# Nanobody mutations at the surface of a bacterial variant SH3 domain protein

The surface this nanobody covers, on a bacterial variant SH3 domain protein, is rich in tryptophan and tyrosine, with glutamates scattered among them. It spans strands, loops and a little helix.

Target sequence: MKTWKAITSHTTAYKNPIQLSKGEIVKLGNLAPEENWKDWIWAENDNQLGGWVPVQIIENLEDGKQALILENYSAKELDITKDELVIKIKSLNGWSWVRKISNNDEGWLPDEVLEIDINI

Starting nanobody: QVQLVETGGGLVQPGGSLRLSCTASGFTEGYYTSNWVRQAPGKGLEWLSSISDLSGSTLYADSVKGRFTISRDNAKNTLYLQMNSLQPDDTAVYFCAKTLFSLAGEEEWYWGQGTQVTVSS

The predicted pose of the binder on its target:
């Protein structure tokens, strides 16, 4: 199983990330404007809490304004310290959902902050 | 308190070059992208270029591709825009801006005061 290392530290500014369940209907916003966030789209739940969602996990409804959520999703970003080790669980659109080896905490990190750990 | 301060604007002849600088201070940790944006007289804002503060990946608007180069010096918290082959329609106020991206929130934009670039004979 591959291990990855954080090349920088990060503490998220947002503490209430959107949580979505498979089968939920969400209101869509715009696609992210920056190329590094390609294929992320803004979605809002019933409580008007919003977050960016990978386009792979939604199915647009015919009205073009709503979508069906196809799998459970959290927009949680992981707090990380430089040189911490993680395992990639899944990767989408330039981000990876990872697990810290030290404490099993999970969340998203941009792939650009991870390098493969080659300590042999 | 976050601050972005542009310098390096001025008067230049057509075909000339300028290098703009933007010094950042007071920013917390985060996944930032640094941008140059301009506003020509009587016009709206035009995004020109961006660079990821982390990876150094760059993007350019078609209107400036090949003439302008964005770069960073991370040790100095300074963003640069090298502008070559300047023409009168490049006359504008040039703004430095930072965006903070997070999966859990809308983009946050932080702006400098702008620096005037005038391209004229």
């Amino acid at each position: 199983m591959k291990t990855w290392k954080a090349i920088t530290s990060h503490t998220t500014a947002y503490k209430n990330p959107i949580q979505l369940s498979k089968g939920e209907i969400v209101k869509l916003g715009n696609l992210a404007p920056e190329e590094n966030w390609k294929d992320w789209i803004w979605a809002e739940n019933d409580n008007q809490l919003g977050g960016w969602v990978p386009v792979q996990i939604i199915e647009n409804l015919e009205d073009g304004k709503q979508a069906l959520i196809l799998e459970n999703y959290s927009a949680k970003e992981l707090d990380i310290t430089k040189d911490e080790l993680v395992i990639k669980i899944k990767s989408l659109n330039g981000w990876s959902w990872v697990r810290k080896i030290s404490n099993n905490d999970e969340g998203w990190l941009p792939d650009e902050v991870l390098e493969i750990d080659i300590n042999i | 308190q976050v601050q972005l301060v542009e310098t390096g604007g001025g008067l230049v002849q057509p075909g000339g070059s300028l290098r703009l600088s933007c010094t950042a201070s007071g920013f917390t940790e985060g996944y930032y992208t640094s941008n140059w944006v301009r506003q020509a007289p009587g016009k709206g804002l035009e995004w020109l270029s961006s660079i990821s503060d982390l990876s150094g990946s760059t993007l350019y608007a078609d209107s400036v591709k090949g003439r302008f180069t964005i770069s960073r010096d991370n040790a100095k918290n300074t963003l640069y825009l090298q502008m070559n082959s300047l023409q009168p329609d490049d006359t504008a106020v040039y703004f430095c801006a930072k965006t903070l991206f997070s999966l859990a929130g809308e983009e946050e934009w932080y702006w400098g005061q702008g620096t005037q670039v005038t391209v004229s004979s």

Every structure and every change in binding here comes from computation, not measurement. Residues are numbered sequentially along each chain, without an antibody numbering scheme.

At the start, the binder's CDR3 lies among the target's Tyr14, Trp37, Trp52 and neighbouring rings. CDR1 reaches the target's Ser9, His10 and Pro110, and CDR2 hydrogen-bonds to its Glu112. Each candidate mutates the template, meaning the best binder design so far.

1. In CDR3, Ala104 rests against the target's Tyr14 and Pro17. Does A104M leave predicted binding unchanged? Result: No, it goes down, and the template stays. The candidate has no reliable placement on the target, so crowding by the longer methionine is only an inference.

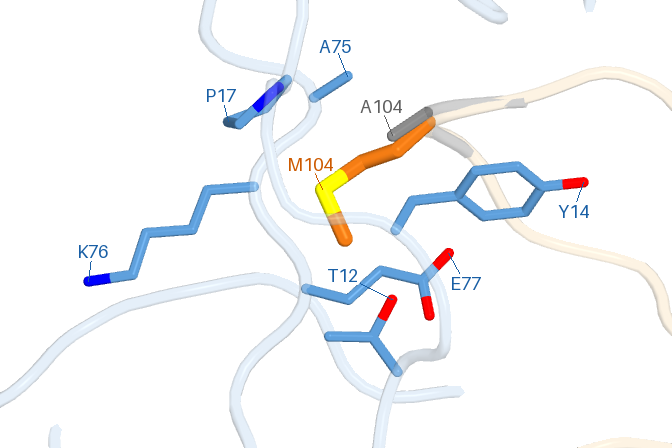
A104M near target Tyr14 and Pro17, with the old side chain gray, the new one orange and target residues blue. Here and below, any dashes link polar atoms that lie close in one sampled model; the text counts only contacts that most of the models share.

2. In CDR1, Glu29 lies against the target's Ser9, and Gly30 grazes its His10. Might the E29L, G30S candidate be expected to bind more poorly? Result: Yes, far poorer binding is expected, and neither mutation is kept. No trustworthy complex emerges to show which is responsible.

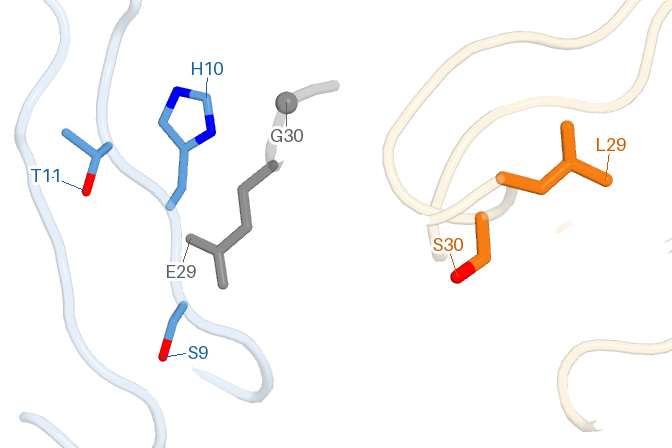
E29L and G30S, laid onto the template's pose, beside target Ser9, His10 and Thr11.

3. Ser55 in CDR2 hydrogen-bonds to the target's Glu112, while Ala104 meets its Tyr14 and Pro17. A quick check on S55K with A104L: gain, loss, or wash? Result: A large predicted loss, so the template stands. The binder's position becomes uncertain. Lysine near glutamate sounds attractive, but it may spoil a short hydrogen bond, or leucine may crowd its site.

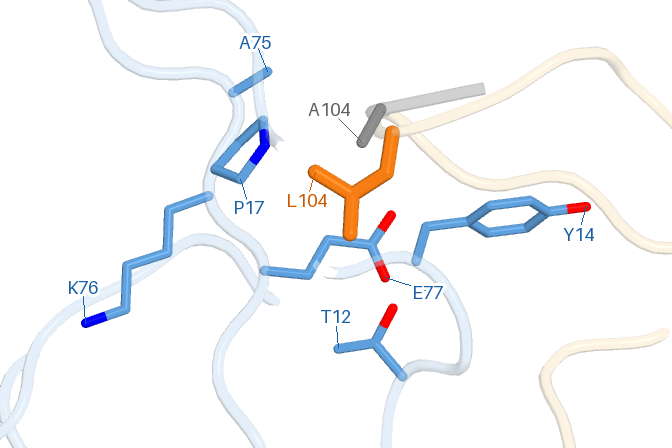
A104L near target Tyr14, Pro17 and Ala75.

4. Glu107 in CDR3 touches the target's Pro33. If you try E107I, what would you anticipate? Result: A predicted improvement, and this candidate becomes the template. Ile107 contacts the target's Ala32 and Trp52 as well as Pro33, and this nonpolar patch probably suits a branched hydrocarbon better than a carboxylate. Elsewhere, binder Trp109 meets target Glu34, while binder Tyr31 leaves target Trp95 and binder Ser102 loses a backbone hydrogen bond to target Trp52.

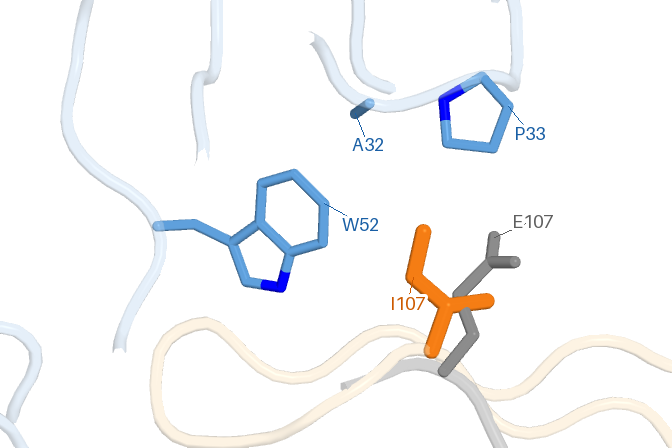
E107I with target Ala32, Pro33 and Trp52.

5. Tyr31 in CDR1 contacts the target's His10, Pro110 and Val113. Ser102 in CDR3 touches target Tyr14 and hydrogen-bonds to target Glu77. Do Y31N and S102R weaken the interaction? Result: No, predicted binding is essentially unaffected, and the template stays. Asn31 hydrogen-bonds to target Glu112, Arg102 to the backbone of target Thr11, and binder Glu29 to target Thr8. These polar contacts may offset the ones given up.

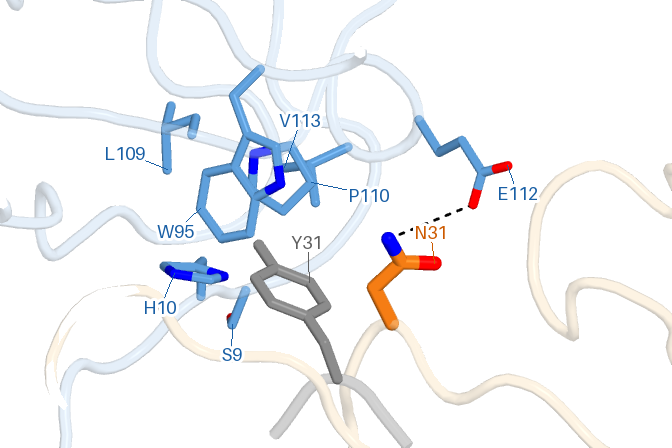
Y31N among target His10, Pro110, Glu112 and Val113.

6. The binder's Ala104 still sits against target Tyr14 and Pro17. Does A104L alone leave predicted binding unchanged? Result: No, it falls sharply, and alanine stays. The model cannot place this candidate with confidence. Leucine by itself is enough for a large loss, plausibly because the site comfortably holds little more than a methyl group.

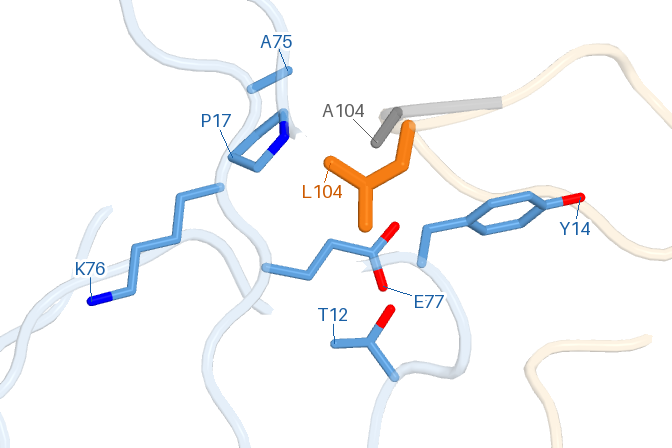
A104L beside target Tyr14, Pro17 and Glu77.

7. Binder Tyr31 covers target His10, Pro110 and Val113, while Thr99 in CDR3 hydrogen-bonds to the target's Glu34 and touches its Trp37. Might the Y31K, T99P candidate bind more poorly? Result: Yes, poorer binding is expected, and the template holds. Lys31 finds no lasting partner, and Pro99 keeps only the Trp37 contact. Lost aromatic packing, the lost hydrogen bond or proline's backbone constraint could each contribute.

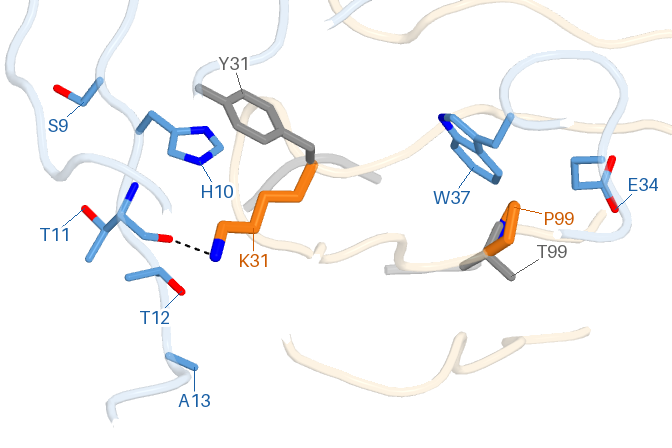
Y31K and T99P with target His10, Glu34 and Trp37.

8. Phe101 in CDR3 nestles among the target's Trp37, Trp40, Trp52 and Trp95, and Ala104 adjoins its Tyr14 and Pro17. F101Y with A104L: gain, loss, or wash? Result: A predicted loss, so neither is kept. Of those tryptophans, Tyr101 retains only Trp37. Leu104 reaches further, to target Ala75 and Glu77, while binder Leu103 loses Ala75, suggesting that bulk at 104 displaces its neighbour. The contacts do not explain why this pair fares less badly than A104L alone.

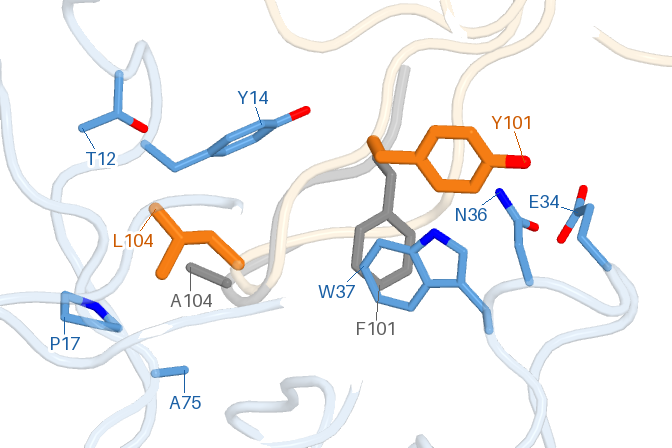
A104L and F101Y with target Tyr14, Pro17, Trp37 and Ala75.

9. Binder Tyr31 leans on target His10, Pro110 and Val113, and Ala104 on target Tyr14 and Pro17. What would you anticipate from Y31S with A104V? Result: A predicted decline, leaving the template in place. Ser31 touches target Pro110 and Glu112, and Val104 adds target Ala75, but binder Ser55 and Glu106 lose packing contacts. Even valine may be too large, although the missing tyrosine ring could also matter.

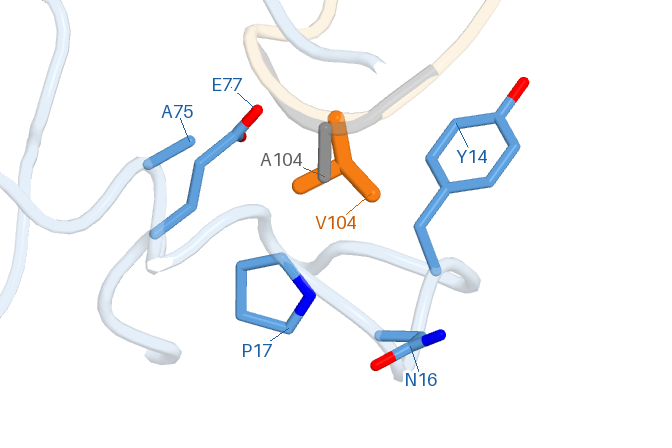
A104V near target Tyr14, Pro17 and Ala75.

10. Leu103 in CDR3 is surrounded by the target's Trp40, Ala75, Glu77, Trp95 and Trp108, and its backbone hydrogen-bonds to target Trp52 and Glu77. Binder Ser102 contacts target Tyr14 and Glu77. Do S102H and L103A weaken the interaction? Result: Yes, greatly in the prediction, and both are set aside. No dependable bound arrangement appears. Alanine probably underfills the aromatic pocket, though histidine's share is unknown.

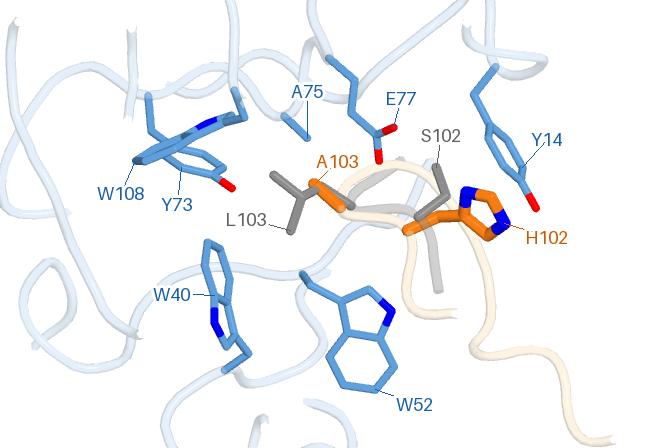
L103A and S102H among target Tyr14, Trp40, Glu77 and Trp108.

11. Now take binder Leu103 alone, in that same tryptophan-lined pocket. Does L103S leave predicted binding unchanged? Result: No, it drops steeply, and leucine stays. How this candidate would sit is unclear. Serine could in principle make the same backbone hydrogen bonds, so the likely loss is leucine's buried hydrophobic bulk.

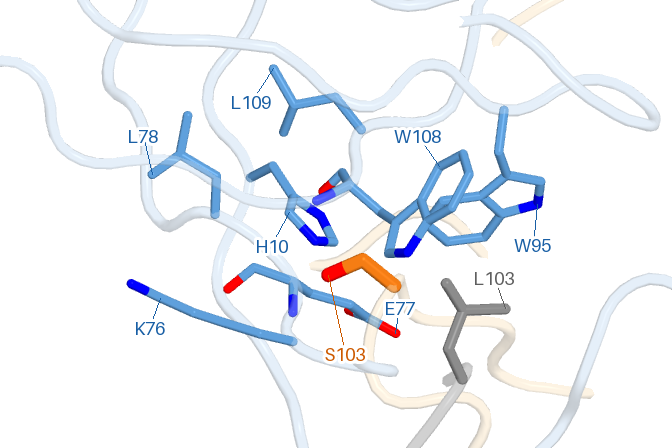
L103S, laid onto the template's pose, near target Glu77, Trp95 and Trp108.

12. Leu100 in CDR3 makes no consistent target contact, whereas Phe101 touches target Trp37, Trp40, Trp52 and Trp95. Might the L100F, F101K candidate bind more poorly? Result: No, predicted binding is similar, and the template is retained. Phe100 meets target Ala13, while Lys101 lies along target Trp37 and forms a salt bridge with target Glu34. These gains may compensate for the lost ring packing.

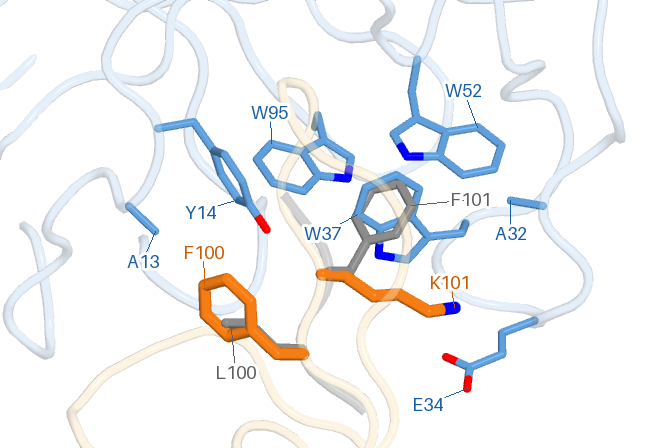
F101K and L100F with target Ala13, Glu34 and Trp37.

13. Return to binder Tyr31, on target His10, Pro110 and Val113, and binder Ser102, on target Tyr14 and Glu77. Y31N with S102G: gain, loss, or wash? Result: A predicted loss, and the template stays. Asn31 again hydrogen-bonds to target Glu112, but Gly102 only brushes target Trp52 and Glu77. Candidate 5 differs only in having arginine at 102, which points to glycine, perhaps through lost side-chain contacts or a looser loop.

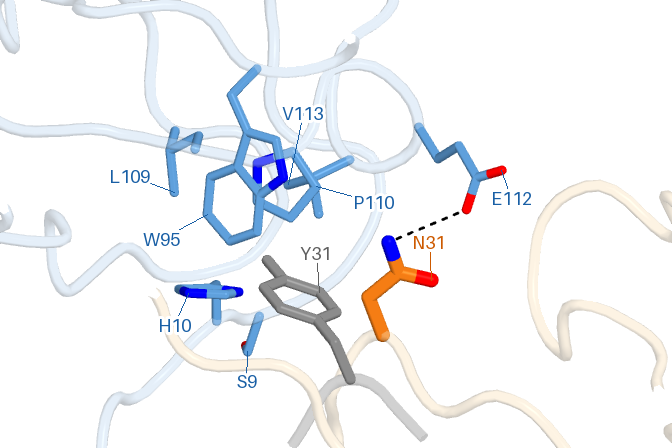
Y31N near target His10, Pro110 and Glu112.

14. In CDR3, Thr99 hydrogen-bonds to the target's Glu34 and touches its Trp37, while Glu106 rests on its Trp42. If you try T99A with E106P, what would you anticipate? Result: A predicted improvement, and both enter the template. Ala99 keeps the Trp37 contact, and Pro106 settles against target Tyr14. Binder Tyr31 trades target His10 and Val113 for Trp37 and Trp95. Proline may steady the loop while removing a negative charge near an acidic surface, but neither mutation is tested alone.

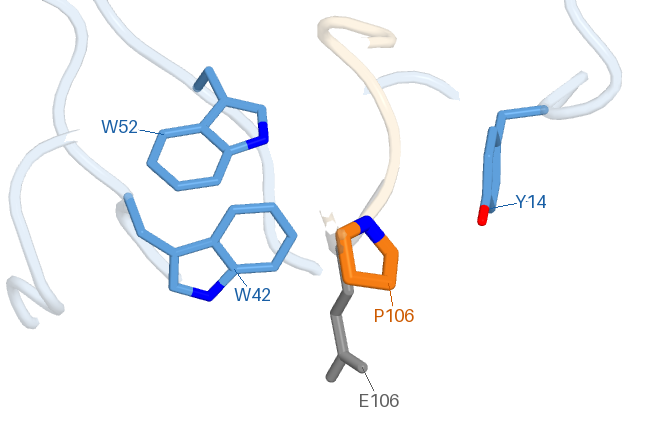
E106P with target Tyr14, Trp42 and Trp52.

15. Thr33 in CDR1 touches the target's Asn36 and Trp37, and Leu54 in CDR2 touches its Glu112. Do T33W and L54I weaken the interaction? Result: No, the predicted interaction tightens, and both are kept. Trp33 contacts only Asn36, and Ile54 stays on Glu112, which explains little. The gain may be indirect: binder Glu29 and Tyr31 now hydrogen-bond to target Thr11 and Glu112 respectively, although CDR3 gives up some packing.

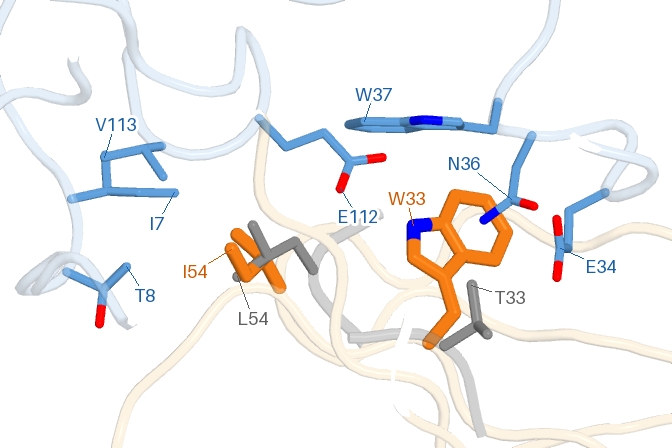
L54I and T33W with target Asn36, Trp37 and Glu112.

The best design overall is candidate 15, carrying T33W, L54I, T99A, E106P and E107I. It is predicted to bind far better than the start, and its interface is modelled with confidence.

Final sequence: QVQLVETGGGLVQPGGSLRLSCTASGFTEGYYWSNWVRQAPGKGLEWLSSISDISGSTLYADSVKGRFTISRDNAKNTLYLQMNSLQPDDTAVYFCAKALFSLAGPIEWYWGQGTQVTVSS

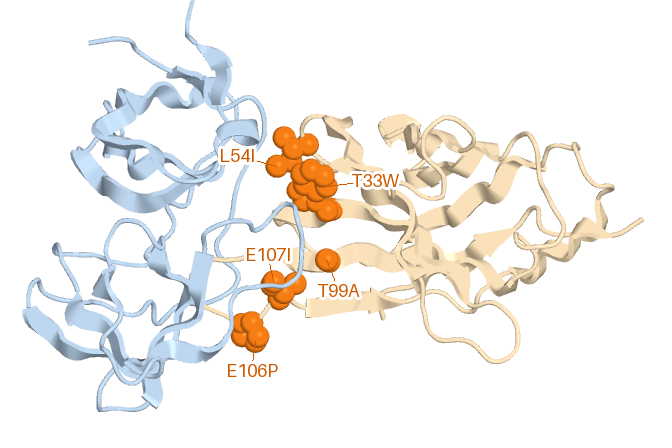
The whole final complex, with the target pale blue, the binder pale orange and side chains that differ from the start as orange spheres.

So what does this target want from a binder? The predictions favor a CDR3 with leucine at 103 filling the tryptophan pocket, and a small alanine at 104 against target Tyr14 and Pro17. They favor hydrophobic isoleucine at 107 beside target Trp52 and, as pairs, binder Ala99 with Pro106 and Trp33 with Ile54. In the final model, the hydroxyl-bearing binder residues Tyr31, Ser52 and Ser55 hydrogen-bond to target Glu112.

Binder positions 31, 101 and 102 appear to tolerate polar replacements in combinations that supply new hydrogen bonds or a salt bridge. The predictions argue against shrinking 103, enlarging 104, placing glycine at 102, or combining E29L with G30S.